# Side-chain replacements in a minibinder against a putative bacterial transcriptional regulator

A lone tryptophan, the only one in the target sequence, marks one end of the site considered here on a putative transcriptional regulator from bacteria. The site is largely helical, and a 93-residue minibinder meets it mainly through its first and third helices. All structures and effects below come from computational prediction, and none has been confirmed by experiment.

Target sequence: MLPVKRQNLGELEMAVLEHLWTSASGDAKGVHKSIGTQRGISLNTIQSTLERLFRKQLLKREKISHSYVYSPSVQRGELMTQLIDDVVKTLSGGKTDYLLSAFIDYAAREDESSLDRLEQLIAQRRADEPSDKNE

Starting binder sequence: SPEDTPEAQFFMKGLTALQDLQAALLHSEAGAPAEELLREADDVDRQADDIGRLIRETAGEISPEDRLDQRLFLSLLRQMTKRFKDQVREAAQ

Here is the predicted structure of the unmutated complex.
């Protein structure tokens, strides 16, 4: 099976995401002031970076007056999970439960607290899932 | 600038390592030689070493819950990288 399109994030894209996770939202001028100016990065480059992240569905935006205000559409953990899922699917040939099985086996070898925490995360994700049956 | 918090540092290192592993997988599907693939996987292992060091150095600055999450991620990254290296070696035999 051909791999799913990779979501490769460059260093600037990651820095912009980190800023918006901390600030909750921002427009291009605010992001530029925070992370662009000291890096010597133009406002136009910040604007294009925000647009790329929006097109990747990692940001959402609202037009306020003459500009967009961006905010995250996914959190750090959710993005990490998406990337882990892509890697596991490629390694396992598309078996979606490989991630959980391998992770449970490895966590159980490490210690009991790791296994307990994994069980807690699984329970939290099942409680947070929309009507998608995770069985 | 990105926050210099332990959480942000961990996320940026973890994401970079995952993206590098994904790149190695793509190169494998494109037929890259095993020697190149193993070098790429070894680079991911070195990043995992750096992540482990970061987790230990920042343990007093993060909640026990977040520290456990970070250790679980590191274990998963190591396991995925090992699985990839094993697959590359088996295909080369």
């Amino acid at each position: 099976m051909l791999p799913v399109k990779r979501q490769n994030l460059g260093e600037l894209e990651m820095a912009v995401l980190e800023h918006l996770w901390t600030s909750a939202s921002g427009d291009a001028k605010g992001v530029h002031k925070s992370i662009g100016t000291q890096r010597g990065i133009s406002l136009n480059t910040i604007q294009s970076t925000l647009e790329r992240l929006f097109r990747k569905q990692l940001l959402k935006r609202e037009k306020i007056s003459h500009s967009y205000v961006y905010s995250p559409s996914v959190q750090r953990g959710e993005l990490m999970t998406q990337l882990i899922d892509d890697v596991v699917k490629t390694l396992s040939g598309g078996k979606t439960d490989y991630l959980l099985s391998a992770f449970i086996d490895y966590a159980a070898r490490e210690d009991e607290s790791s296994l307990d925490r994994l069980e807690q995360l699984i329970a939290q994700r099942r409680a947070d899932e929309p009507s998608d049956k995770n069985e | 600038s990105p926050e210099d918090t332990p959480e942000a540092q961990f996320f940026m290192k973890g994401l970079t390592a995952l993206q590098d592993l994904q790149a190695a997988l793509l190169h494998s599907e494109a037929g890259a030689p095993a020697e190149e693939l193993l070098r790429e996987a070894d680079d991911v292992d070195r990043q995992a070493d750096d992540i482990g060091r970061l987790i230990r150095e920042t343990a007093g600055e993060i909640s026990p819950e977040d520290r456990l999450d970070q250790r679980l991620f590191l274990s998963l990254l190591r396991q995925m990288t090992k699985r990839f290296k094993d697959q590359v070696r088996e295909a080369a035999q």

Each trial makes replacements in the binder and is compared with the parent sequence, the best-ranked variant up to that point.

## Trial 1: E7->D + L72->A

Against the parent sequence, E7->D + L72->A likely ties on predicted binding. Binder L72, in helix 3, rests against target S114 and R117, whereas alanine only grazes target F103 and L118. In helix 1, the shorter acid at position 7 gives up a marginal contact with target R76. These losses appear tolerable, but the parent is retained.

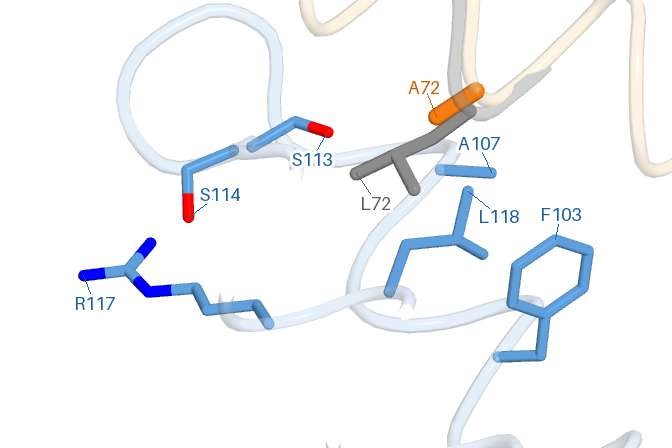
L72->A, with the old side chain in gray, the new one in orange, and target residues including F103, S114, R117 and L118 in blue. Throughout, dashed lines are the polar contacts of just the one model drawn; a bond that most other predictions lack is treated as absent in the text.

## Trial 2: E7->Y + A8->W

With E7->Y + A8->W in place, the binder is predicted to underperform the parent sequence by a wide margin. Binder A8, in helix 1, lies against target E18, where tryptophan may not fit. The variant cannot be placed reliably on the target, so crowding remains an inference and neither replacement can be blamed alone.

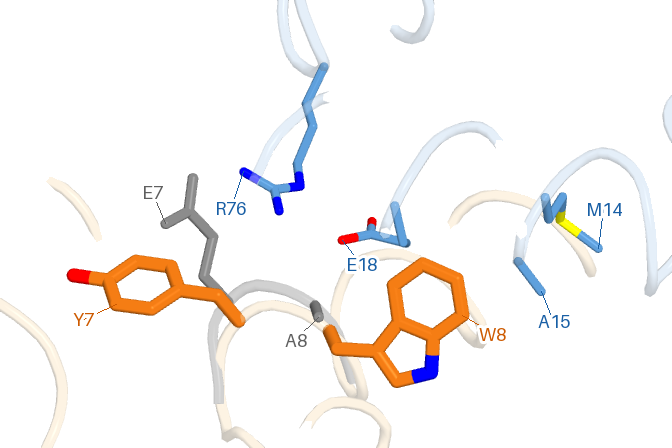
E7->Y + A8->W laid onto the earlier design's pose, with target M14, A15, E18 and R76.

## Trial 3: P2->W + F11->W

Due to P2->W + F11->W, the modelled interaction is undermined. At loop position 2, tryptophan keeps the contact with target E18 and adds target A15. At position 11 in helix 1, it meets the same target residues as phenylalanine: E18, W21, R76, L79 and M80. The contacts do not explain the decline, and the pair is set aside.

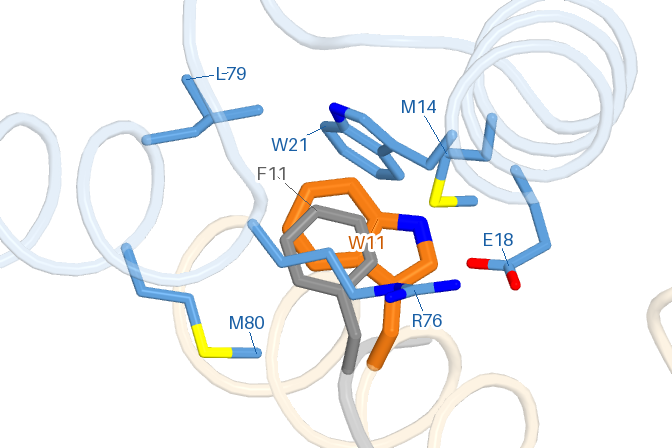
F11->W among target M14, E18, W21, R76, L79 and M80.

## Trial 4: R78->I

If R78->I is made in this binder, predicted binding stays about the same. The helix 3 arginine only brushes target Y106, and isoleucine finds no lasting partner. Little seems to depend on this side chain, and the parent stands.

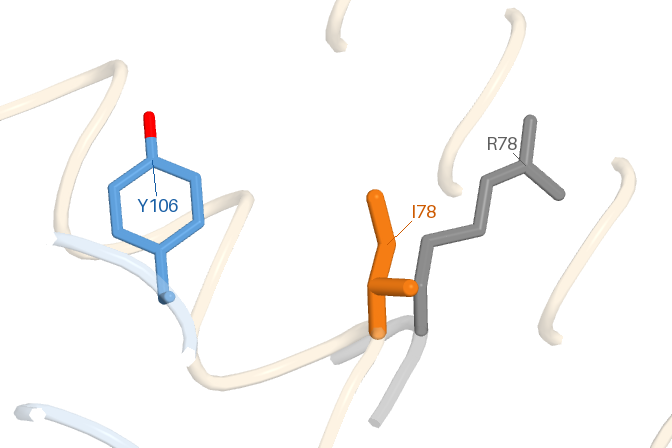
R78->I beside target Y106.

## Trial 5: E3->D

Computed against the parent sequence, E3->D is essentially flat for binding. The loop glutamate has no stable contact, and aspartate merely skims target H19 and I35. Elsewhere, binder R71 gains a salt bridge to target E110 and binder R83 reaches target L91, while binder L15 loses target L83. The replacement is not kept.

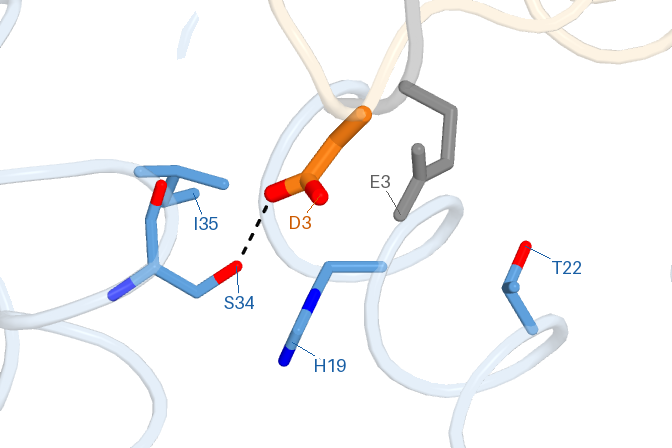
E3->D near target H19, T22, S34 and I35.

## Trial 6: L25->D + L26->S

Predicted binding, given L25->D + L26->S, drops sharply. In helix 1 of the parent, L25 covers target V87, T90 and L91, while binder L26 makes no consistent contact. The variant yields no dependable arrangement with the target. A carboxylate on this mostly nonpolar patch would plausibly be costly, though losing two leucines might also destabilize the binder's helix.

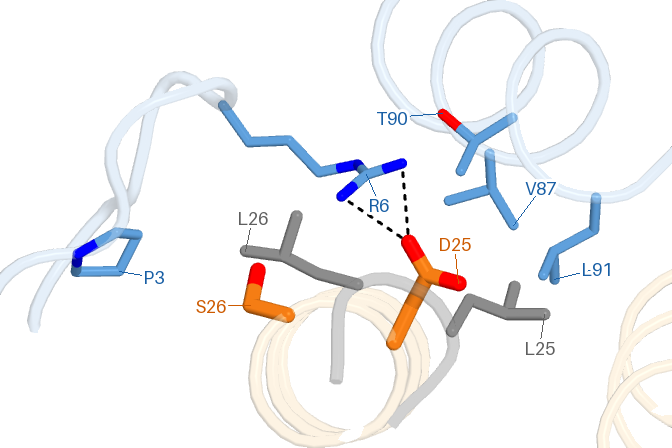
L25->D + L26->S with target P3, R6, V87, T90 and L91.

## Trial 7: M12->G

Against the parent sequence, M12->G is expected to roughly tie on binding. The helix 1 methionine leans on target E18, whereas glycine scarcely reaches target M14. The binder shifts, and its Q19 no longer packs against target L9. The interface seems to absorb these changes, and the starting design remains the parent.

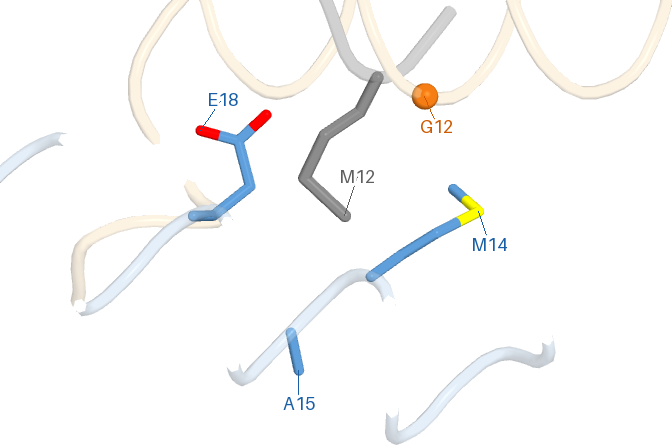
M12->G beside target M14, A15 and E18.

## Trial 8: Q79->A + F84->Y

With Q79->A + F84->Y in place, the binder far outperforms the parent sequence in predicted binding. Both positions lie in helix 3. Binder Q79 hydrogen-bonds to the backbone of target A102 and contacts target Y106; alanine instead sits against target A102 and F103. Either ring at position 84 meets target L91.

Binder S75 also gains target F103 and A107, and binder M80 gains target L99. A smaller side chain may let the helix settle closer to this nonpolar surface, but the two replacements are not tested separately. Both are carried forward.

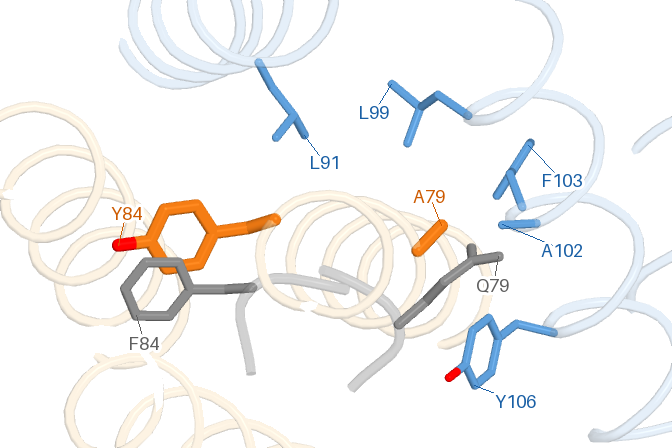
Q79->A + F84->Y with target L91, L99, A102, F103 and Y106.

## Trial 9: L72->I + L76->W

Due to L72->I + L76->W, the predicted interaction is weakened. In helix 3, isoleucine keeps the leucine's target partners, now F103, S114, R117 and L118. Tryptophan at position 76 retains target I84 and F103 and adds V87 and V88. Binder Q22 gains contacts too, but binder S75, A79 and M80 lose target F103, A102 and V87, respectively. The larger ring may disturb neighboring packing, and the pair is not adopted.

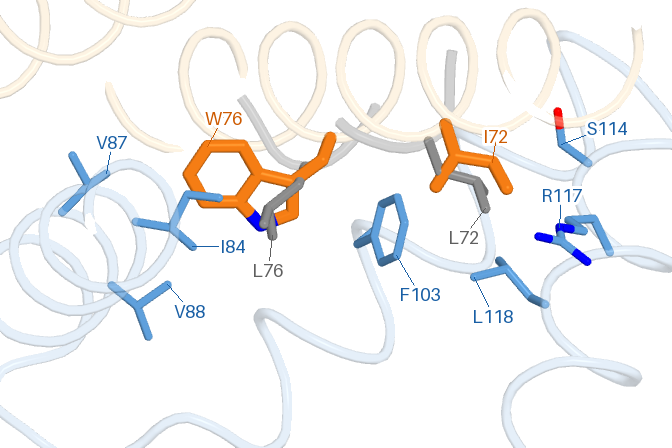
L72->I + L76->W with target residues including I84, V87, V88, F103 and R117.

## Trial 10: Q22->A

If Q22->A is made, computed binding hardly moves. In the parent, this helix 1 glutamine lies at the fringe of target L83, D86 and V87; alanine is similarly loose against target R6 and V87. Trading such faint contacts probably matters little, and glutamine stays.

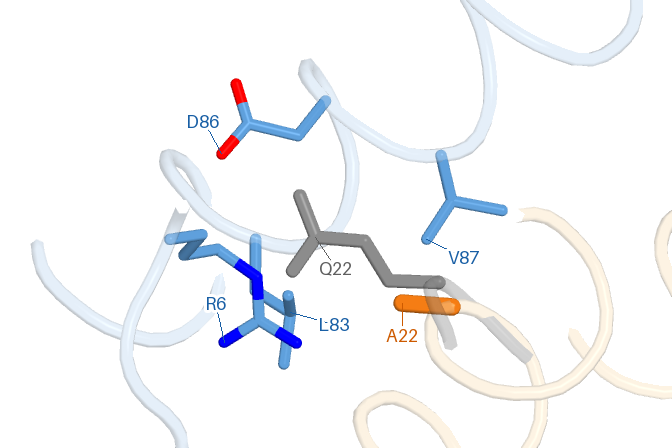
Q22->A near target R6, L83, D86 and V87.

## Trial 11: F11->A + L25->Y

Computed against the parent sequence, F11->A + L25->Y is strongly negative for binding. Binder F11 spans target W21, R76 and M80, of which alanine keeps only R76. Binder L25 spans target V87, T90 and L91, of which tyrosine keeps only T90. Binder L18 and R83 also lose target M80 and L91, respectively. Thinner hydrophobic packing at both ends of helix 1 probably explains the result, although the cost cannot be divided between them.

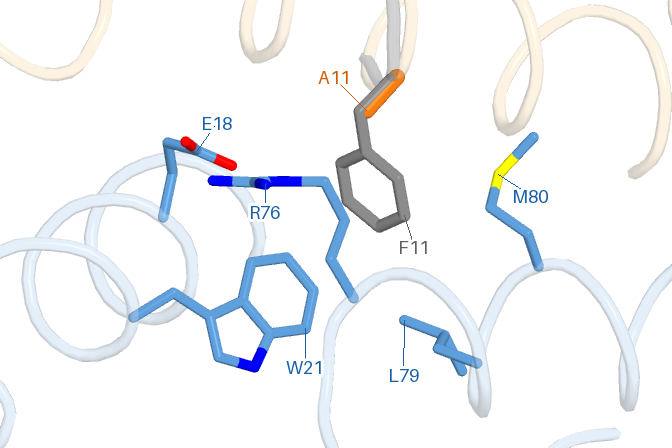
F11->A among target E18, W21, R76, L79 and M80.

## Trial 12: M80->I + Q87->Y

Modelled binding, given M80->I + Q87->Y, drops. Binder M80 reaches from helix 3 to target V87, L91 and L99, whereas isoleucine meets only target V88. Binder Q87 has glancing contacts with target L91 and S92, which tyrosine lacks. Flexible methionine may suit this patch better than a shorter, branched chain, but its effect is not isolated. The parent is unchanged.

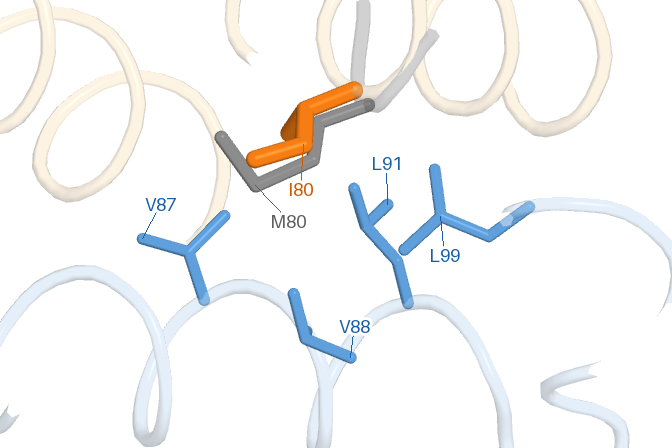
M80->I with target V87, V88, L91 and L99.

## Trial 13: E65->Y

Against the parent sequence, E65->Y likely ties on computed binding. The helix 3 glutamate is only lightly engaged with target R117 and Q120, while tyrosine lies against that arginine. The added packing brings no evident advantage, so glutamate is retained.

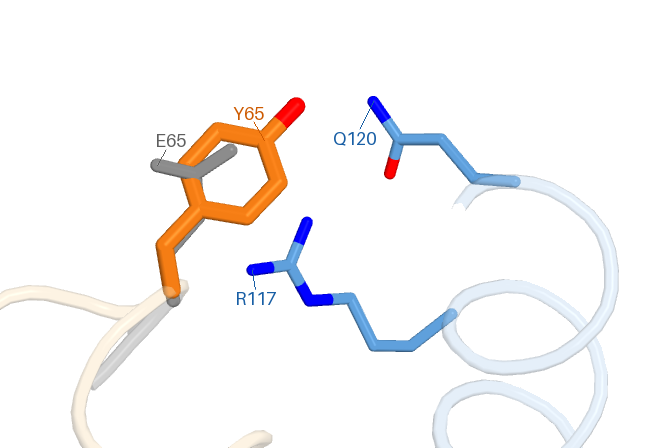
E65->Y beside target R117 and Q120.

## Trial 14: R71->K + R83->V

With R71->K + R83->V in place, the binder is predicted to outperform the parent sequence. In helix 3, lysine preserves the salt bridge to target D111 and adds packing against target E110 and D111. At position 83, valine keeps target Y98 and exchanges target L91 for L99. Binder E90 also gains a salt bridge to target K95. Lysine suits the acidic pair and valine the nonpolar patch, so either could contribute. Both enter the parent sequence.

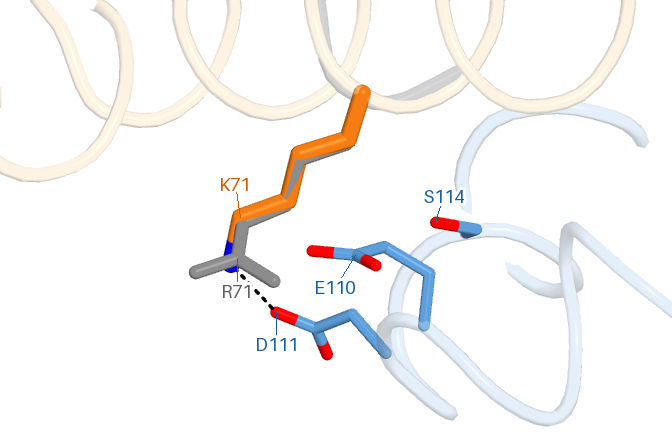
R71->K with target E110, D111 and S114.

## Trial 15: L15->A

Due to L15->A, the modelled interaction is reinforced. The helix 1 leucine touches target L9, M14, M80 and L83, while alanine keeps only M14. Binder F11 gains target M14 and binder Q22 gains target D86 and V87, although the bridge from binder E90 to target K95 disappears. This single replacement owns the improvement, perhaps because less bulk lets the helix seat better, and it is carried forward.

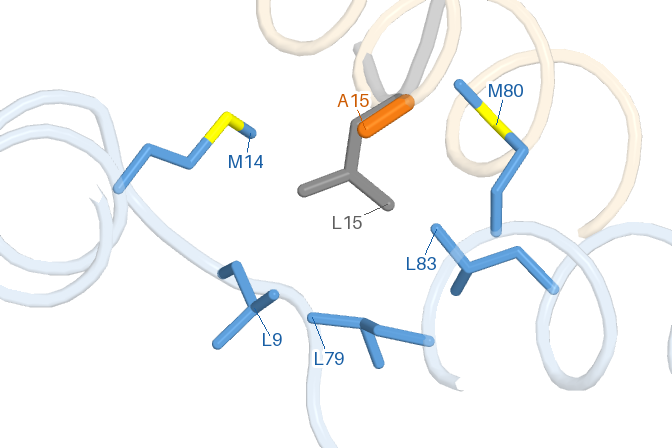
L15->A among target L9, M14, L79, M80 and L83.

## Trial 16: E29->H

If E29->H is made, expected binding stays about level. Histidine turns a faint contact between helix 1 and target T90 into packing, and binder Q22 also reaches that threonine. These additions at the edge of the site appear to offer little, and the parent is kept.

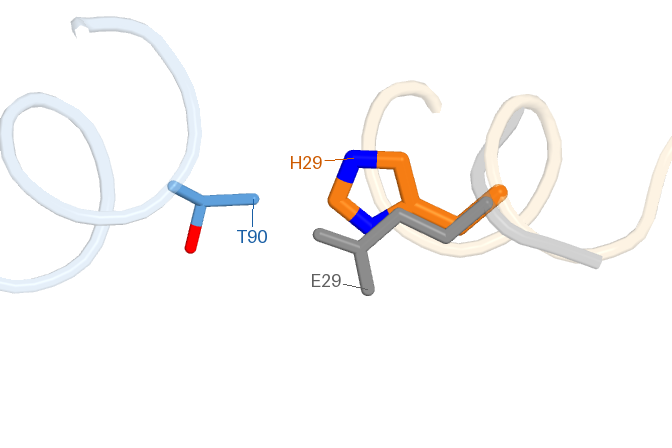
E29->H beside target T90.

## The resulting design and the target's preferences

The best design overall carries L15->A + R71->K + Q79->A + R83->V + F84->Y. Its predicted binding is far better than that of the start, and its interface is modelled with confidence.

Final binder sequence: SPEDTPEAQFFMKGATALQDLQAALLHSEAGAPAEELLREADDVDRQADDIGRLIRETAGEISPEDRLDQKLFLSLLRAMTKVYKDQVREAAQ

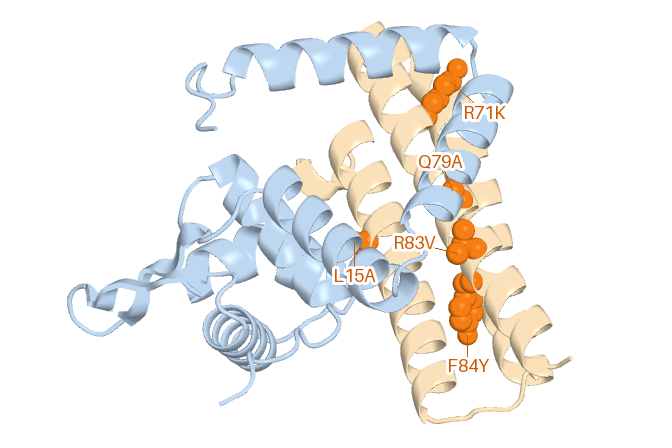
The whole final complex, with the target in pale blue, the binder in pale orange, and side chains that differ from the start as orange spheres.

The predictions favor a hydrophobic face built from two helices. On helix 1, binder F11 lies against target W21 and M80, and binder L25 covers target V87 and L91. On helix 3, binder L76 meets target I84 and F103, and binder M80 reaches target V87, L91 and L99. Phenylalanine, the two leucines and methionine appear worth keeping, although the evidence for each comes from paired replacements.

Among these residues, the predictions favor small side chains: alanine at binder position 15, alanine at 79 together with tyrosine at 84, and valine at 83 together with lysine at 71. Charges are complementary at the margin, where binder K71 pairs with target D111 and binder E65 and D69 with target R117, though position 65 also accepts tyrosine. The replacements tried at binder positions 3, 12, 22, 29 and 78 make little difference.

The predictions disfavor variants that include tryptophan at binder position 8, 11 or 76, alanine at 11, aspartate or tyrosine at 25, or isoleucine at 80. This target appears to reward a close nonpolar fit more than added bulk.